The target is Stage II sporulation protein AA (anti-sigma F factor antagonist) from Paenibacillus.

Target sequence: MSEQPLQIETRKFPSGMVLKLEGDLSKAAEGKLIAGFEQESELGRSIRFLALDLTKVDYINSGGMAVLIRLARMGSKAGVHTFAWGITPHYEKLFRMVGLTEFMMIYPNEFAVMQRIEALEL

Starting nanobody, numbered sequentially along the chain: QVQLVETGGGLVQPGGSLRLSCTASGFTISDKFMTWYRQAPGKQRELVAVINPSGSIQNYTDSVRGRFTISRDNTKNMVYLQMNSLKPEDTAVYYCNVIGWDSWGQGTQVTVSS

Computed backbone of the complex, before any changes:
């Protein structure tokens, strides 16, 4: 019993969205995460910012790393800035080692991310 | 049973080389990020190297960059760590693992000493 279904809570703002993730992040999350991003594109919304709250993510495996990389790369190609917070130093090092931080910026908390977003909107 | 077995450790002089092997059984590694960690006496286990599923991207902690090479052979279900220019500071038990896994094999002892 090592995998829990991922729950995703979405909060939208005019230039982007925050995804609050809870549970285990594995390959099973790909559909939910990718579909959310593609739905915004299909609705004609031109989001600039994608923020991931990982505070309640218990576990990230190889499949989950691949999903995050794919999402962040898709965002980068579309001109979307991707941010994350709420991870341990261990996962932050792992994110750097797998190359995820080339497409995703790690911040200490939501406040810091929103300050960065405000600066980028100027 | 799901298992990772590390081999290839030994005693070597500074400047020497060793090649570690990791054999996976009970699952396939082809869709997994594979890692090497090491643990020196009295220290926490530390990440040494990572390789993506296809093997096209590898990364290393700074203390081993340029000296160690991680590789994989998905058809044999194996991961390798080539260690060159070994230093006493590389003395540790070396473990391979899959990203996200909590269980560890026995590891293989590498001792670098004159």

All structures and binding effects here are computed rather than measured, so they may be mistaken.

The first candidate makes V50W and N59V in CDR2 of the starting nanobody, our initial template, and comes out far behind in the prediction. In the template both residues lie against target M97, and N59 also hydrogen-bonds to its backbone. Valine's side chain cannot make that bond and tryptophan may be too bulky, but the complex is too uncertain to show which matters.

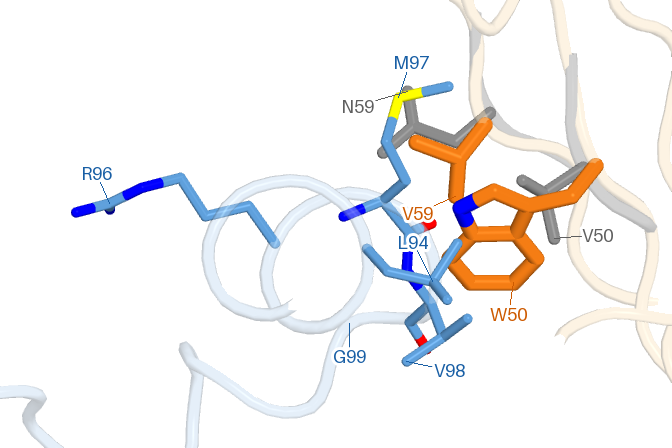
V50W and N59V overlaid on the template's pose near target M97 and V98, with old side chains gray, new ones orange and target residues blue. Here and below, any dashes link polar atoms that lie close in one sampled model; the discussion ignores those that don't recur across predictions.

D31W with F33Y, both in CDR1, is computed to be strongly unfavorable, with no reliable placement on the target. Binder D31 only grazes target S62, whereas F33 hydrogen-bonds to S62 through its backbone and rests against target S62, M65, A66, I69 and V98. An added hydroxyl may suit that largely nonpolar patch poorly, though the large tryptophan could also be responsible.

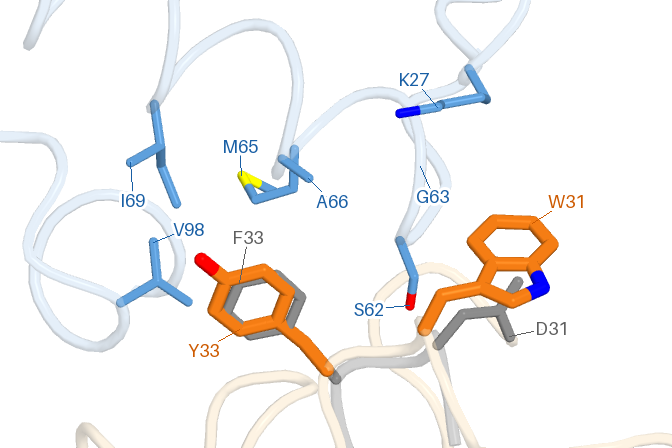
D31W and F33Y with target S62, M65, A66, I69 and V98.

Pairing F33Q with G100L in CDR3 is predicted to diminish binding sharply, and the binding mode becomes uncertain. Glutamine replaces the ring on that nonpolar patch with an amide, while leucine adds bulk where glycine skims target Y59, I60 and N61. Either could be costly.

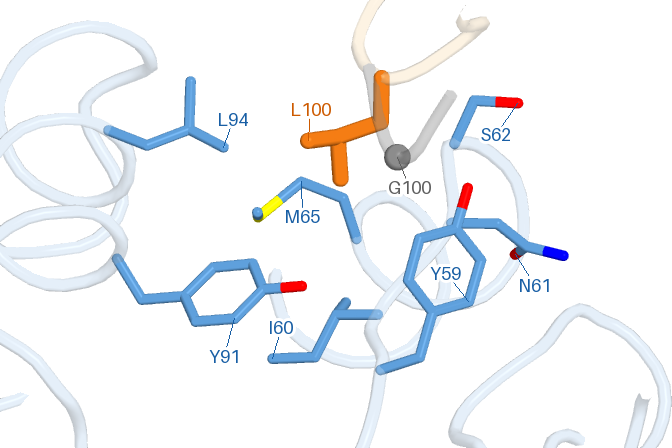
G100L beside target Y59, I60 and N61.

With K32H in CDR1 and V50R, the prediction falls far behind the template and offers no dependable pose. Binder K32 has only a glancing contact with target S62. I would suspect the long, charged arginine replacing a compact valine against target M97, but the edits are not tested separately.

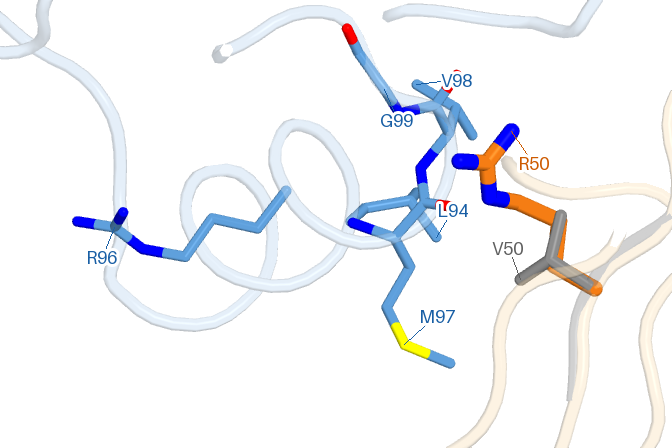
V50R overlaid on the template's pose near target R96, M97 and V98.

The next candidate combines N59F with I99S in CDR3 and is computed to be highly unfavorable. Binder I99 normally nestles among target N61, S62, M65 and L94, with a main-chain hydrogen bond to S62. Serine offers much less nonpolar surface, and phenylalanine cannot reproduce N59's bond to target M97, which may together explain why no trustworthy complex emerges.

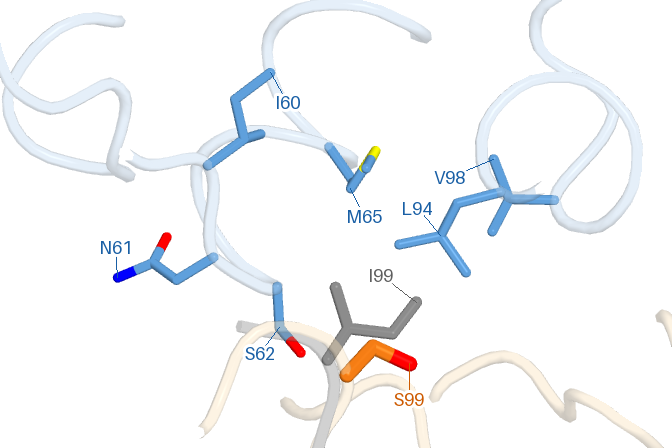
I99S overlaid on the template's pose among target N61, S62, M65 and L94.

I99N alone is predicted to weaken binding greatly, again without a credible pose. Asparagine is not far from isoleucine in size, but it is polar. Because this edit stands alone, it is good evidence that the site beside target M65 and L94 prefers a hydrophobic side chain.

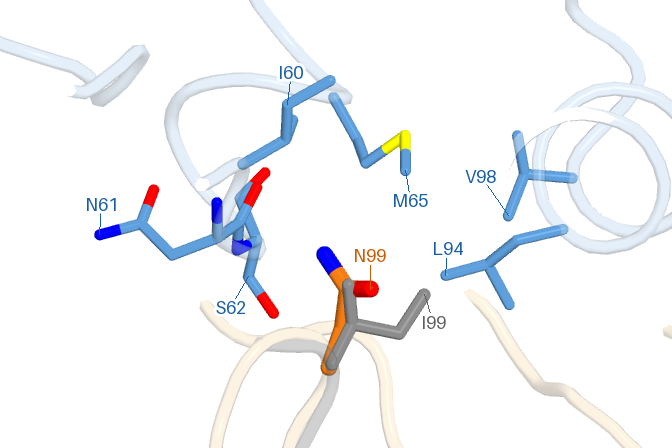
I99N overlaid on the template's pose near target S62, M65 and L94.

W101H, in CDR3, comes out ahead in the prediction and gives us a new template. Neither tryptophan nor histidine touches the target consistently, but binder K32 now settles against target S62. The smaller ring may let the loops adjust, although the contacts do not establish a mechanism.

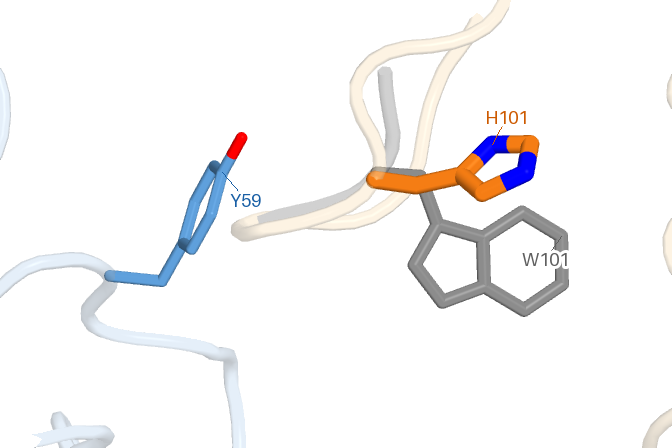
W101H with target Y59.

On this template, F33Y plus I99Q is computed to be very unfavorable, leaving the nanobody without a convincing position. Both original residues contact target S62 and M65, and both replacements bring polar groups to that shared surface. This fits the I99N result, without telling us what tyrosine does alone.

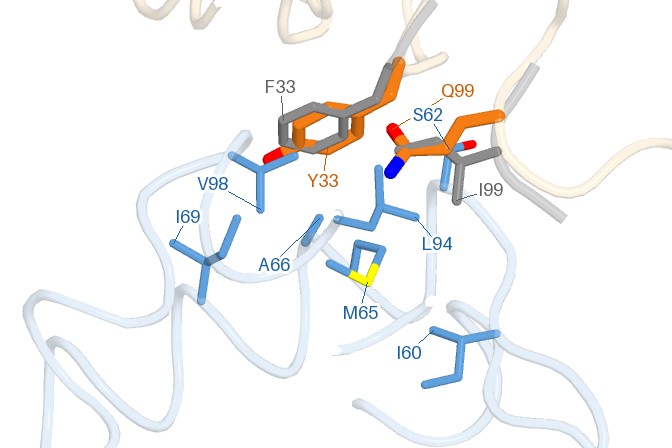
F33Y and I99Q with target S62, M65, I69 and L94.

G55S and S56T, in CDR2, leave predicted binding essentially unchanged and are not kept. Neither position makes a lasting target contact before or after, so these modest additions apparently have little to act on.

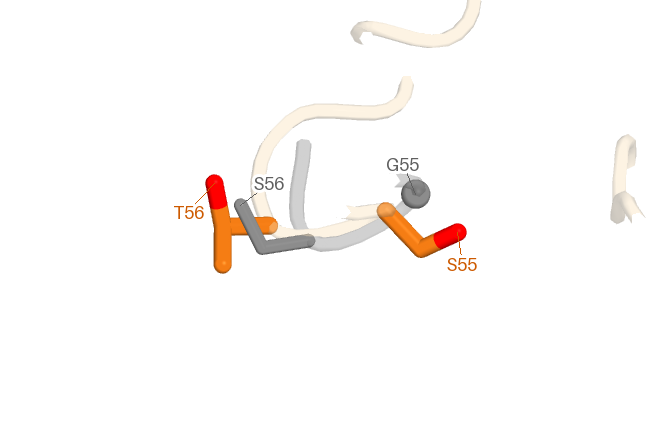
G55S and S56T, with no target residue close enough to draw.

Combining D31Y with F33E puts the candidate far behind in the prediction, and its docking is unresolved. Glutamate would place a charge where phenylalanine covers target M65, A66, I69 and V98, probably an expensive exchange. The tyrosine, replacing a light touch on target S62, cannot be judged separately.

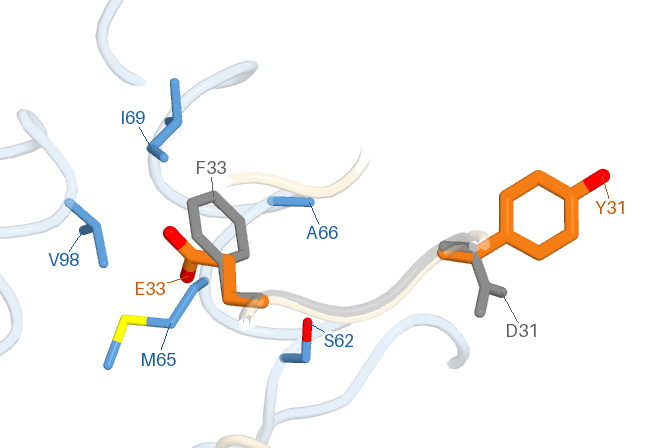
D31Y and F33E overlaid on the template's pose near target S62, M65 and I69.

D102E, in CDR3, is computed to be about neutral, so the template stays. Aspartate has no steady partner on the target, and the longer glutamate just brushes target Y59, seemingly too lightly to matter.

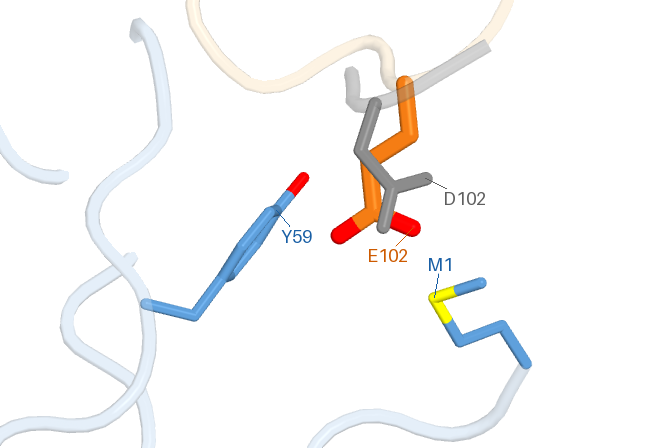
D102E with target M1 and Y59.

G100Y together with D102S is predicted to diminish binding. Tyrosine keeps glycine's faint contacts with target Y59, I60 and N61 and just reaches Y91, while position 102 stays out of contact. Meanwhile binder I99 loses its main-chain bond to target S62, F33 leaves target A66, and framework L47 leaves target K93. The ring may be nudging the nanobody out of place, though the serine could contribute.

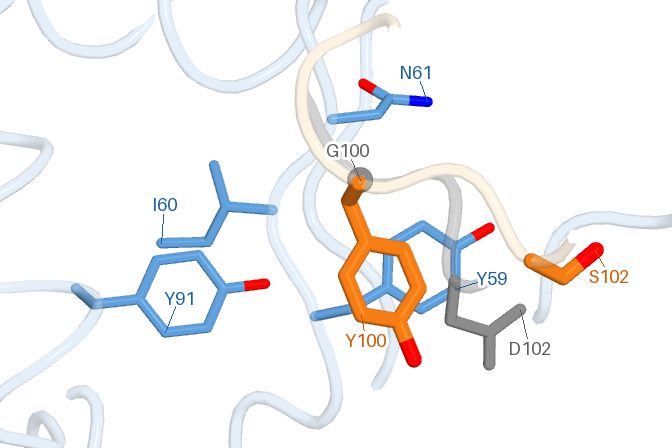
G100Y and D102S with target Y59, I60, N61 and Y91.

For F33L with G100N, the computed effect is severely unfavorable and no pose can be trusted. Leucine stays hydrophobic but may cover the patch around target M65 less well than a flat ring. Asparagine also adds a side chain near target Y59 and N61, so the cause remains ambiguous.

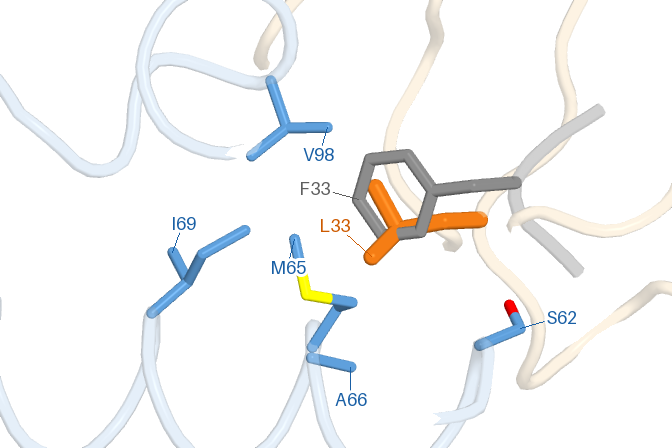
F33L with target S62, M65, A66, I69 and V98.

G100A by itself comes out behind in the prediction. The methyl group makes firmer contact with target Y59 and N61 than glycine does, yet neighboring binder I99 loses its main-chain bond to target S62. Glycine probably allows a close approach or backbone shape that even alanine disturbs.

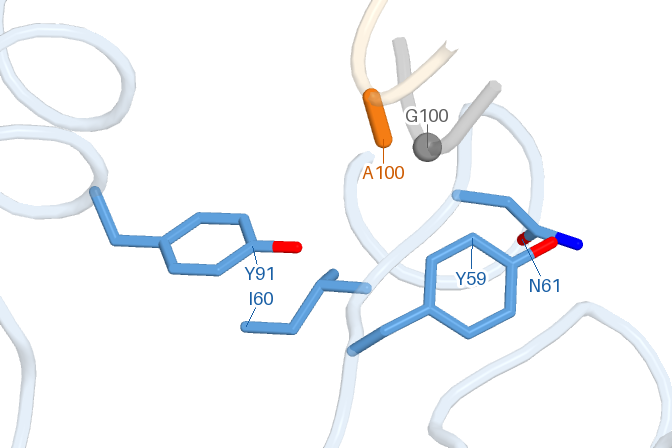
G100A beside target Y59, I60 and N61.

N59D and the CDR3 edit V98R are predicted to reduce binding drastically, with no well-defined complex. Aspartate lacks the amide donor that binder N59 probably offers to the backbone of target M97. Arginine, replacing a valine that only grazes target S62, adds bulk and charge near I99, and could equally be the problem.

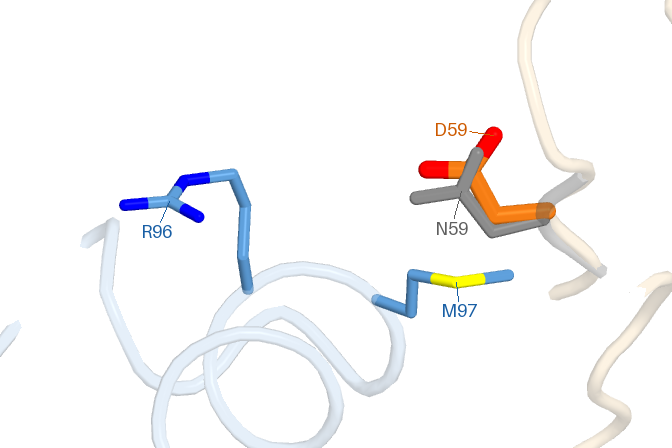
N59D overlaid on the template's pose beside target R96 and M97.

M34A in CDR1 with Q58R in CDR2 is predicted to boost binding, and both edits join W101H in the template. Neither position contacts the target steadily, before or after. Binder I99 gains a further backbone hydrogen bond to target S62, and G100's backbone now bonds to target Y59. In the framework, Y37 parts from target H90, L47 from target L94, and T61 loses a hydrogen bond to target K93. This suggests a small repositioning that favors CDR3, which cannot be assigned to either edit.

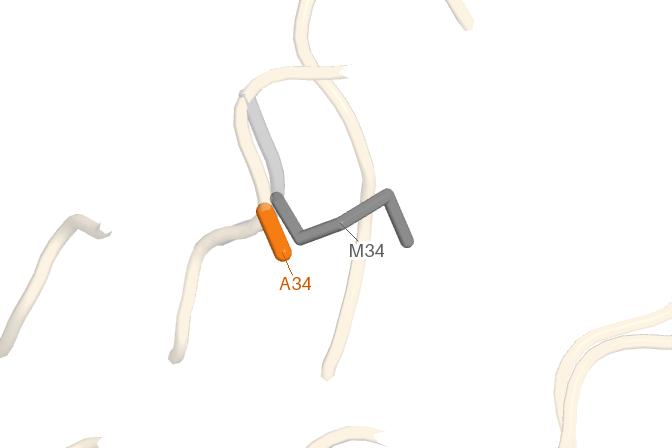
M34A, with no target residue close enough to draw.

F33L with G100L is computed to be much less favorable than this template, and the placement is unreliable. The candidate gives up the ring against target M65 and I69 and adds a branched side chain where glycine's backbone bonds to target Y59. Given G100A, position 100 may account for some of the loss.

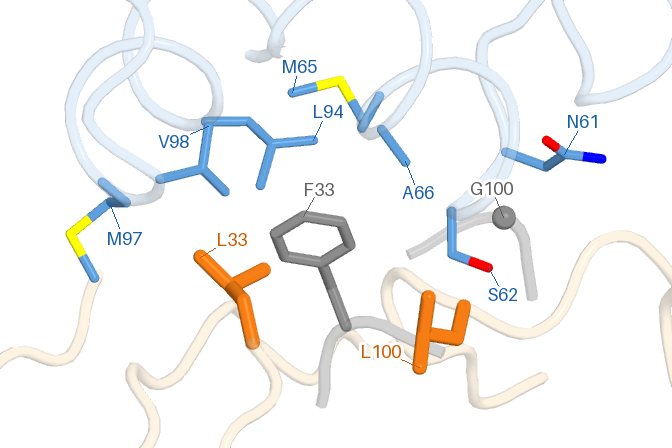
F33L and G100L with target N61, S62, M65 and A66.

G100R comes out far behind in the prediction. Arginine lies against target N61, but the backbone bond to target Y59 disappears and binder F33 loses target A66. Binder Y37 returns to target H90, now with a hydrogen bond, and L47 returns to target L94. These framework contacts apparently cannot compensate for disturbing the loops.

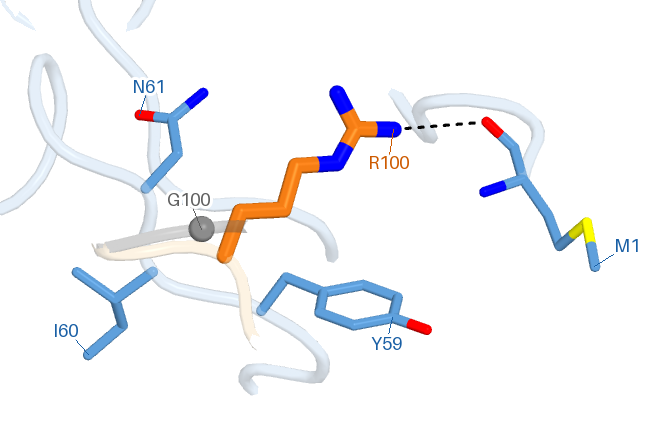
G100R with target Y59, I60 and N61.

The best design overall carries M34A, Q58R and W101H. It comes out far ahead of the starting nanobody in the prediction, with a confidently modelled interface.

Final sequence: QVQLVETGGGLVQPGGSLRLSCTASGFTISDKFATWYRQAPGKQRELVAVINPSGSIRNYTDSVRGRFTISRDNTKNMVYLQMNSLKPEDTAVYYCNVIGHDSWGQGTQVTVSS

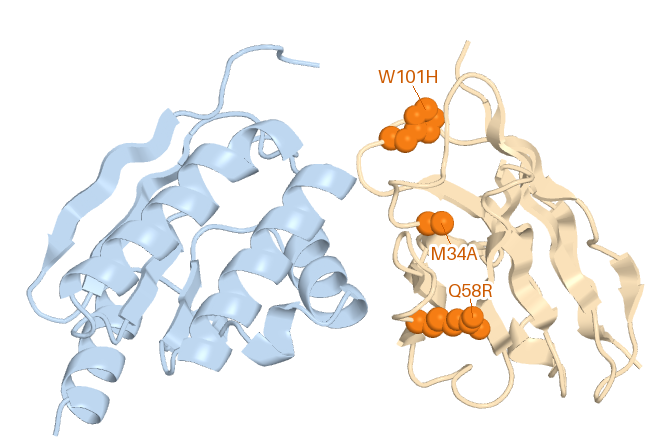
The final complex, with the target pale blue, the nanobody pale orange and the side chains that differ from the start as orange spheres.

For this target, the predictions favor hydrophobic cover of the surface around M65, anchored by backbone hydrogen bonds to S62. Binder position 99 wants a nonpolar side chain such as isoleucine against target M65 and L94. Phenylalanine at 33 spans target M65, A66, I69 and V98, and every candidate replacing it falls far behind, though always with a second edit. Position 100 is best left as glycine, its backbone bonded to target Y59. Around target M97, the favored arrangement is L47, a compact V50 and the hydrogen-bonding amide of N59, with the last two tested only in paired edits. Binder K32 adds contact with target S62, and L47 with target K93.

The predictions argue against polar or charged replacements at the hydrophobic contacts, against any of the side chains tried at 100, and against pursuing framework contact with target H90 at the loops' expense. The computed gains come instead from residues without steady target contact, histidine at 101 and the pairing of alanine at 34 with arginine at 58, which appear to help the existing interface sit better.